# Recognition of a VapC toxin by a nanobody

A tyrosine on one helix marked the site where a nanobody was modelled against its target, a VapC family toxin of a type II toxin-antitoxin system from Oscillospiraceae. Every structure and binding effect described here was a computational prediction, not a measurement.

Target sequence: MKKVVFDTNVILNAAMGRDGSEMAQQLIQSVVDGEIAGTVTANSITDIHYIVKKRAGDEKARMVVYNVLALFDIAPVDGDACSMALNTDMSDYEDAVLAVCAAREGADYIATNDEGLIKAKGSPVTALRPGDVMKAIVDR

Starting nanobody: QVQLVETGGGLVQPGGSLRLSCTASGFTFSDKHITWYRQAPGKQRELVAVILVPGDGTNYTDSVRGRFTISRDNTKNMVYLQMNSLKPEDTAVYYCNVKGAGSWGQGTQVTVSS

Predicted complex (target, then binder):
Amino acid sequence: MKKVVFDTNVILNAAMGRDGSEMAQQLIQSVVDGEIAGTVTANSITDIHYIVKKRAGDEKARMVVYNVLALFDIAPVDGDACSMALNTDMSDYEDAVLAVCAAREGADYIATNDEGLIKAKGSPVTALRPGDVMKAIVDR
Amino acid sequence: QVQLVETGGGLVQPGGSLRLSCTASGFTFSDKHITWYRQAPGKQRELVAVILVPGDGTNYTDSVRGRFTISRDNTKNMVYLQMNSLKPEDTAVYYCNVKGAGSWGQGTQVTVSS
């Protein structure tokens, strides 16, 4: 079973139903169906709650957090992850923390819409757009 | 190996009630997040209700909120979905699941029809 770490922006894209969310929703459906193992980092949970609450209110934010906690594994973000992130060649510290956490979880891919993370040098885990993750899972 | 068995489905008129049950072998529900899903013909499987650990907090998809109740009986190692005020759009096969189960049960058919 492939393991995929989901960047905050993919969860938000799917949950908010914006244009271009179809691939994110399909990839998350693969988690729902048990075809892949999905993981989010613990700090992503707080970011998701904050952003969804601000845009769509507390009830929606709580629903999204409940669903993420039920469907996804939660990767810890601890002091070791923060320290290891400084030892990568990645220029964006937040992305480095995510990538280190993904590596520790044994993730095959990071799903993200962030071009900077997709093109980042020195990431220990390949980052792809949701549609490209879907293709990579099928082609295995 | 984890196996999940859903029971309690049936044919019911709009406004009626059903109680679904979920049993499992190979693990204990009491330390797991439990989810009910449903799948209508031609549709993707969708999350309906969750109960989380610790604390047994519950939540529901918008279309069932206030009508469905997820609960757990740890002494019987069972999870339930009480469905009230059923509507034709609730017609689906219902499944329970947990992360790491590795497979789906057969589900239980719920049909809401006049």

With each chain numbered sequentially rather than by an antibody scheme, that tyrosine was Tyr66. The binder met it with Val50, Leu52 and Asn59 of the CDR2 loop. Its CDR1 residue His33 lay against target Ala70, and its CDR3 residue Lys99 against target Leu71, Phe72 and Asp73. Framework residues completed the interface. Each step was compared with the incumbent, the best design up to that point.

## The loops around the tyrosine helix

The first step made Gly55→Lys in CDR2, where the glycine had no lasting contact with the target. With this change, predicted affinity fell. The lysine found no steady partner either, so the contacts left the loss unexplained.

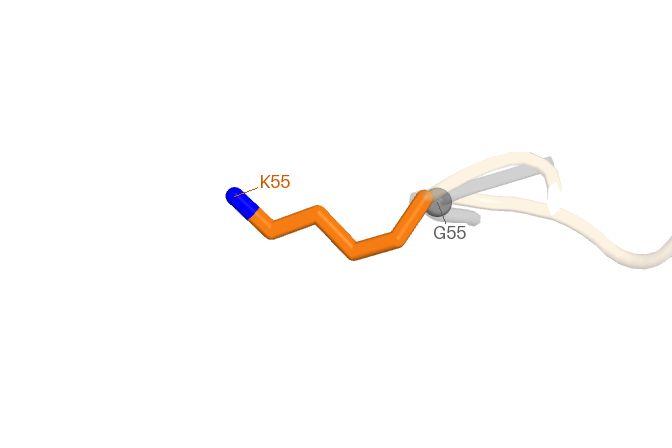
Gly55→Lys, with the old residue gray and the new orange; target residues, blue in the close-ups, were too distant to draw here. Each close-up shows one of several predicted models, with close polar atoms joined by dashes; a bond that most other predictions lack is treated as absent in the text.

Leu52→Ile/Gly57→Arg/Asn59→Gly reworked CDR2. Leu52 had rested on target Tyr66, Leu69 and Ala70, while Asn59 leaned on Tyr66 and Gly57 grazed it. The variant showed far poorer predicted binding. It could not be placed reliably on the target, and no single change could be blamed.

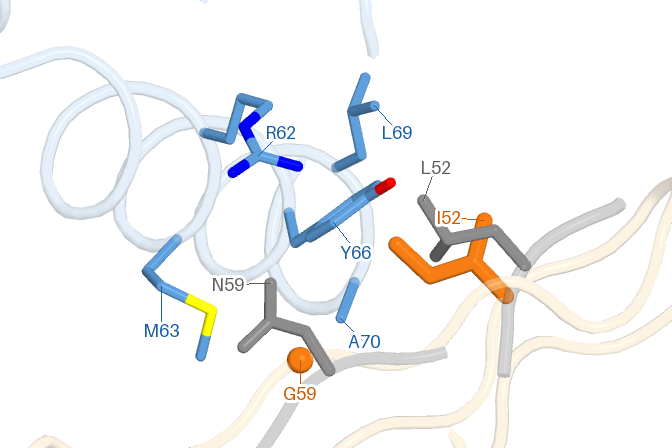
Leu52→Ile and Asn59→Gly beside target Arg62, Met63, Tyr66, Leu69 and Ala70.

Gly102→Pro, at a CDR3 position without steady target contact, was expected to leave affinity about the same. The proline also stayed clear of the target, which probably explained the tolerance. It was not kept.

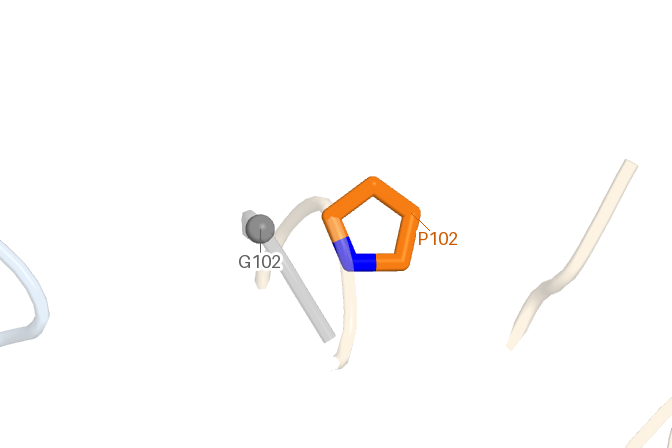
Gly102→Pro, with no target residue near enough to draw.

Gly57→Leu enlarged the CDR2 residue that grazed target Tyr66. When the binder carried it, computed affinity dropped. The leucine did pack against Tyr66, and binder Asp62 came near the like-charged target Glu59. Whether that repulsion mattered was unclear, but extra contact with the ring was not enough to help.

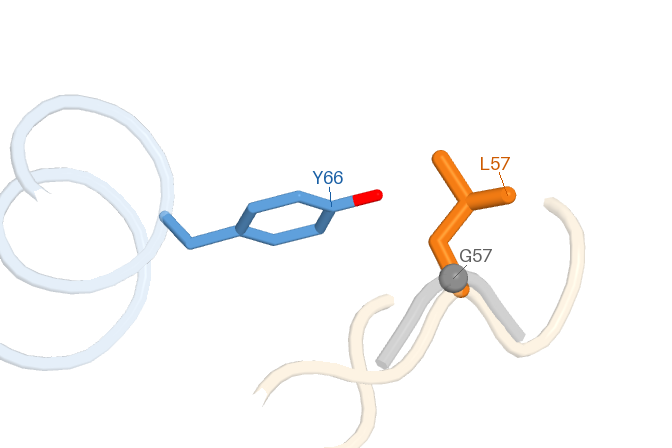
Gly57→Leu beside target Tyr66.

Asn59→Arg replaced another CDR2 neighbour of target Tyr66. This variant showed much poorer modelled binding, with no dependable bound arrangement. A long, charged side chain may have been hard to accommodate beside the ring.

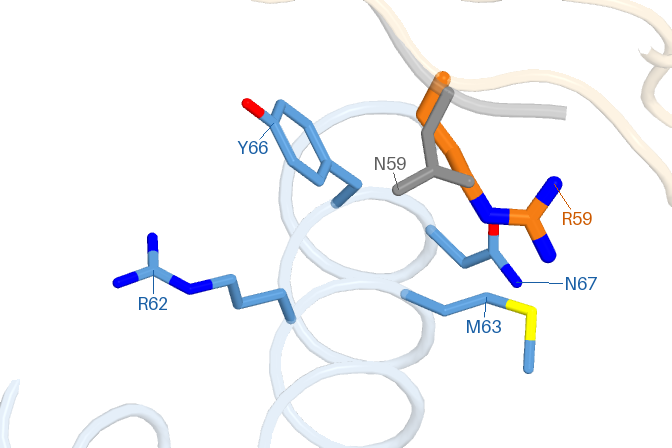
Asn59→Arg with target Arg62, Met63, Tyr66 and Asn67.

Lys32→Arg/Gly57→Leu/Ala101→Leu altered CDR1, CDR2 and CDR3 respectively. Gly57 had brushed target Tyr66, and the others had no regular partner. The combination was expected to lower affinity sharply, and its placement was uncertain. Leu57 had been unfavourable alone, but the larger loss could not be apportioned.

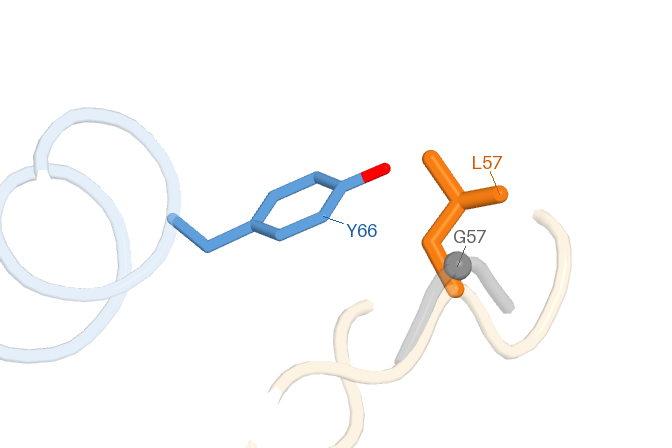
The Gly57→Leu change of this combination, near target Tyr66.

Val50→Ile/Leu52→Met/Gly57→Asp returned to CDR2. Val50 and Leu52 had covered target Tyr66 and Ala70, with Leu52 also reaching Leu69 and Gly57 skimming Tyr66. With these changes, predicted affinity fell steeply, and no trustworthy complex emerged. Crowding or the added charge could have been responsible.

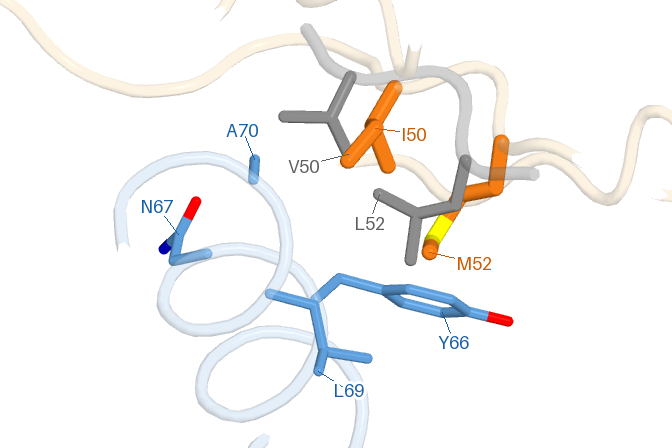
Val50→Ile and Leu52→Met facing target Tyr66, Asn67, Leu69 and Ala70.

Leu52→Tyr changed only the CDR2 leucine lying on target Tyr66, Leu69 and Ala70. The variant showed far weaker computed binding and took no convincing position on the target. An aromatic ring was probably too bulky for this patch. The starting design remained the incumbent.

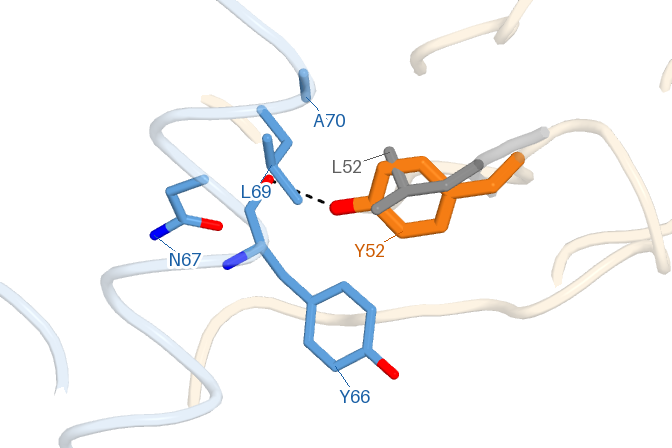
Leu52→Tyr with target Tyr66, Asn67, Leu69 and Ala70.

## CDR3 and the neighbouring strands

Ala101→Asn, at a CDR3 residue with no stable target contact, was expected to raise affinity, and the variant became the incumbent. The asparagine only brushed target Asp33 and Gly34, but binder Lys99 gained a salt bridge to target Asp73. The benefit may therefore have come from a shift in the loop. It arose even though binder Asp62 again approached target Glu59.

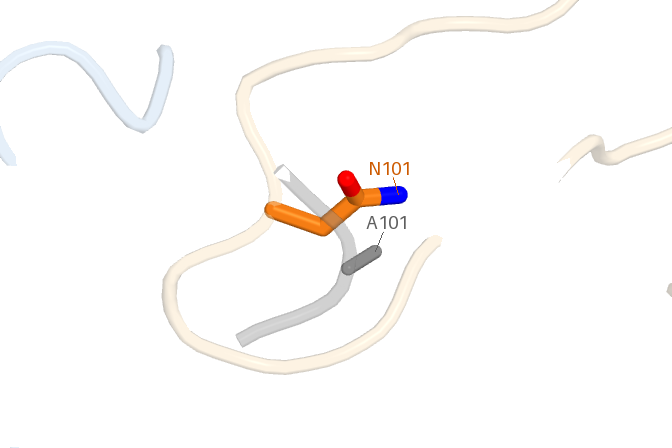
Ala101→Asn, with no target residue close enough to be shown.

Gly100→Asn added a side chain to the adjacent CDR3 residue, which had lightly touched target Met1 and Gly34. With it, predicted affinity rose, and the change joined Asn101 in the incumbent. Asn100 lay against target Ala37 and hydrogen-bonded to target Asp73 and the Gly38 backbone, while binder Arg65 lost its packing against target Glu59. An amide can both donate and accept hydrogen bonds, which likely suited the polar groups of these strands.

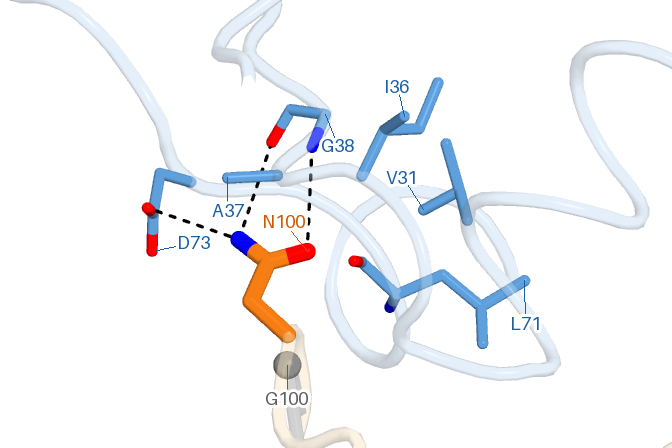
Gly100→Asn among target Val31, Ile36, Ala37, Gly38, Leu71 and Asp73.

## CDR1 and CDR2 along the helix

The next step combined Thr35→Pro/Leu52→Ile/Asn59→Ser. In CDR1, Thr35 had just reached target Ala70; in CDR2, Leu52 had covered target Tyr66, Leu69 and Ala70, and Asn59 had met Tyr66. The variant showed better predicted binding, and all three changes were carried forward.

Pro35 still only grazed target Ala70, Ile52 retained Tyr66 and Leu69, and Ser59 retained Tyr66. Binder His33 gained a hydrogen bond to the target Leu69 backbone, and binder Arg65 packed against target Glu59 again, although binder Asn100 lost its bond to target Gly38. The binder may have settled better along the helix, but no change could be credited alone. Ile52 had also appeared in an unfavourable combination, so context probably mattered.

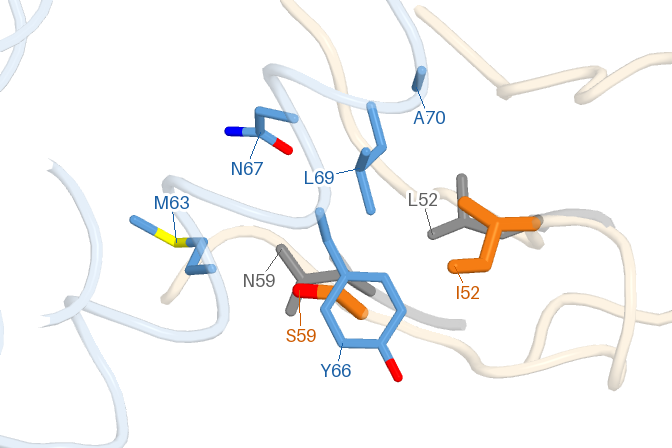
Leu52→Ile and Asn59→Ser beside target Met63, Tyr66, Asn67, Leu69 and Ala70.

His33→Phe replaced the CDR1 ring that bonded to the target Leu69 backbone and rested on Ala70. It was expected to lower affinity. Phenylalanine packed against both residues, but its ring could donate no hydrogen bond, the likely cost of the exchange.

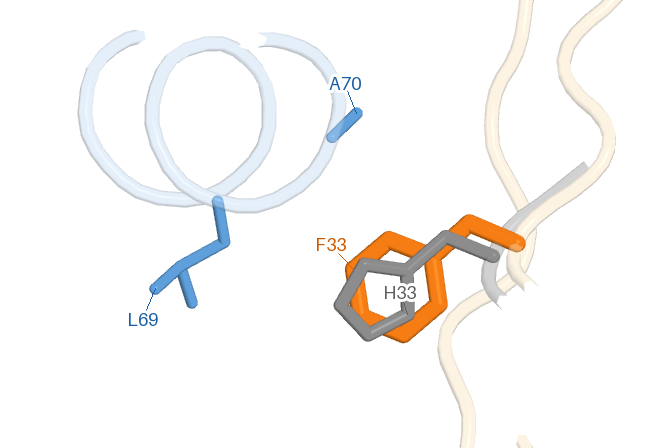
His33→Phe beside target Leu69 and Ala70.

Ser59→Asp put a charge on the CDR2 residue adjoining target Tyr66. When the binder carried it, modelled affinity fell greatly. Aspartate still met the ring, but binder His33 traded its hydrogen bond and its Ala70 contact for packing against target Leu69. Binder Leu47 moved from target Leu71 to Ala70, and binder Asn100 regained its bond to target Gly38. A carboxylate, costly to strip of water, may have unsettled the fit.

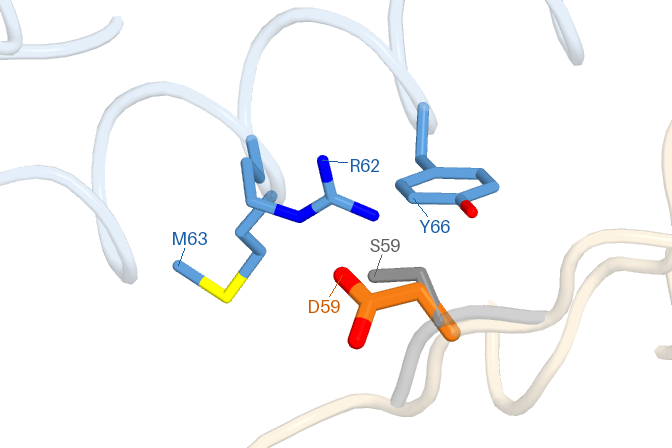
Ser59→Asp with target Arg62, Met63 and Tyr66.

Pro35→Tyr/Ile52→Ser/Ser59→Gln replaced a light CDR1 contact with target Ala70 and CDR2 contacts with target Tyr66 and Leu69. The variant showed far poorer computed binding. Tyr35 packed against Ala70 and Gln59 against Tyr66, but Ser52 had no steady partner. Binder His33 and Val50 both lost target Ala70, and His33 also lost its hydrogen bond. Thinner coverage of the helix was a plausible cause, though the changes could not be separated.

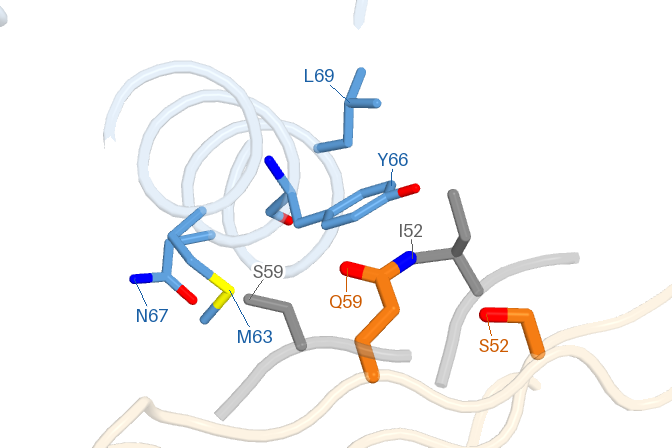
Ile52→Ser and Ser59→Gln with target Met63, Tyr66, Asn67 and Leu69.

## The end of the helix and its nonpolar face

Lys99→Tyr replaced the CDR3 lysine that ran along target Leu71, Phe72 and Asp73, bonding to the Phe72 backbone and pairing with the Asp73 charge. The change was expected to lower affinity severely. Tyrosine kept the packing and hydrogen-bonded to Asp73, but the salt bridge and backbone bond disappeared, as did the packing of binder Arg65 against target Glu59. A neutral hydroxyl seemed a poor substitute for the positive charge.

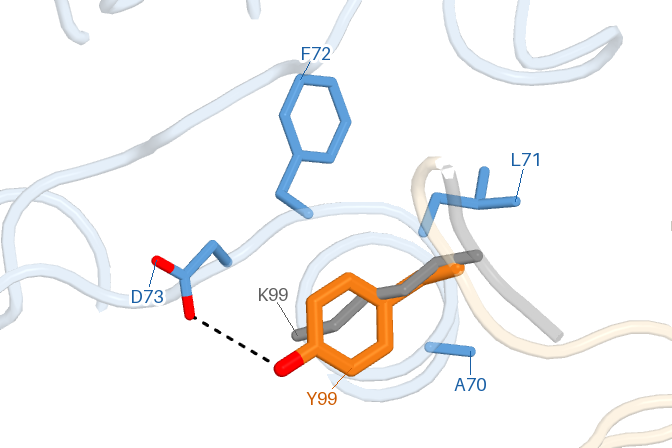
Lys99→Tyr with target Ala70, Leu71, Phe72 and Asp73.

Val50→Pro altered the CDR2 residue seated on target Tyr66 and Ala70. With proline there, predicted affinity fell sharply. Pro50 merely skimmed target Asn67, and binder His33 lost both its hydrogen bond and its Ala70 contact, while binder Lys99 gained a bond to the target Leu69 backbone. Proline, which lacks a backbone amide hydrogen, may have distorted the binder as well as removing packing.

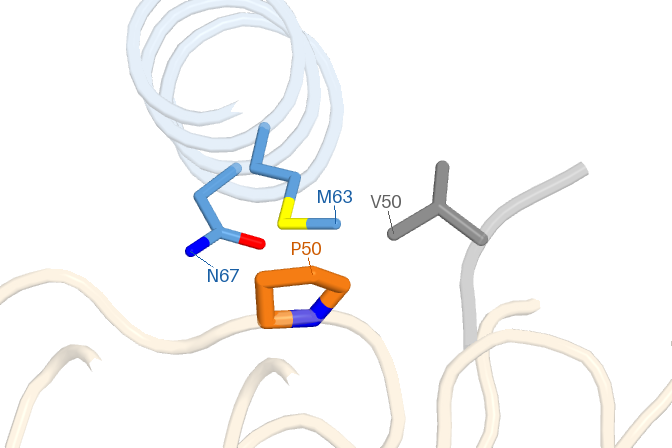
Val50→Pro near target Met63 and Asn67, with the old binder laid onto the new pose.

Ile52→Pro changed the CDR2 residue spanning target Tyr66 and Leu69. The variant showed poorer predicted binding. Proline kept Tyr66 but lost Leu69, probably because its compact ring lacked the reach.

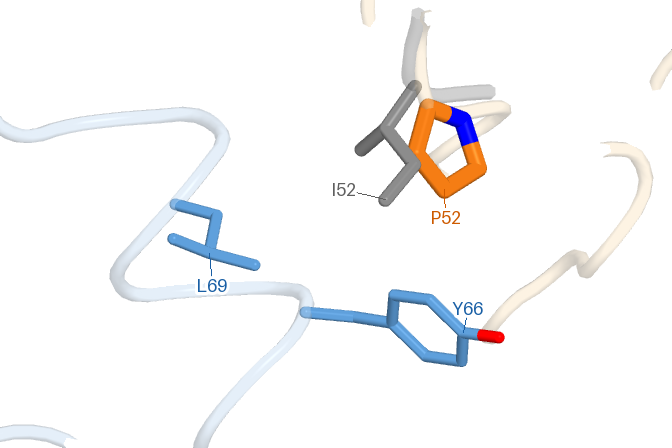
Ile52→Pro beside target Tyr66 and Leu69.

## The interface as a whole

The best design carried Thr35→Pro/Leu52→Ile/Asn59→Ser/Gly100→Asn/Ala101→Asn. It was predicted to bind far better than the starting nanobody, and its interface was modelled with confidence.

Final nanobody: QVQLVETGGGLVQPGGSLRLSCTASGFTFSDKHIPWYRQAPGKQRELVAVIIVPGDGTSYTDSVRGRFTISRDNTKNMVYLQMNSLKPEDTAVYYCNVKNNGSWGQGTQVTVSS

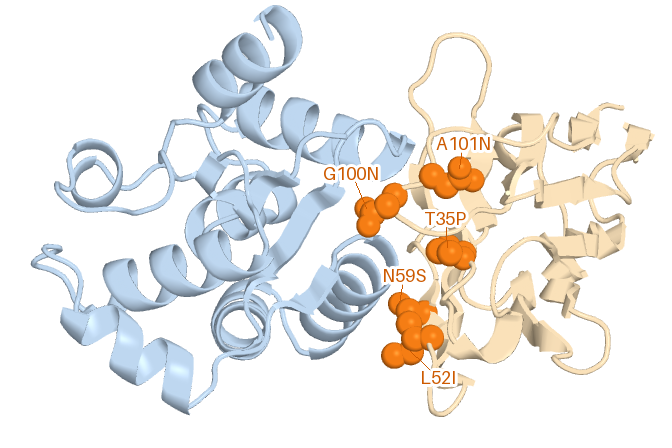
The final complex, with the target pale blue, the binder pale orange and the side chains that differ from the start as orange spheres.

Along the target helix bearing Tyr66, Leu69 and Ala70, the predictions favoured moderately sized aliphatic side chains, Val50 and Ile52 or Leu52, and a small, neutral polar residue at binder position 59. They also favoured His33, which could both pack and bond to the target backbone. Around target Asp73, they favoured the positive charge of binder Lys99 and the amide of Asn100, with Asn101 alongside. Binder Gly102 made a backbone hydrogen bond with target Gly34.

The framework contacts were never varied directly. Binder Tyr37 and Leu47 covered target Leu71, Gln44 and Arg45 met target Gln29, Trp104 held target Asp33, and Arg65 paired with target Glu59.

In the binder, the predictions disfavoured charge of either sign at position 59, tyrosine at 52, proline at 50 or 52, lysine at 55 and leucine at 57. They also disfavoured aromatic replacements at 33 and 99 that preserved packing but gave up a backbone hydrogen bond or a salt bridge.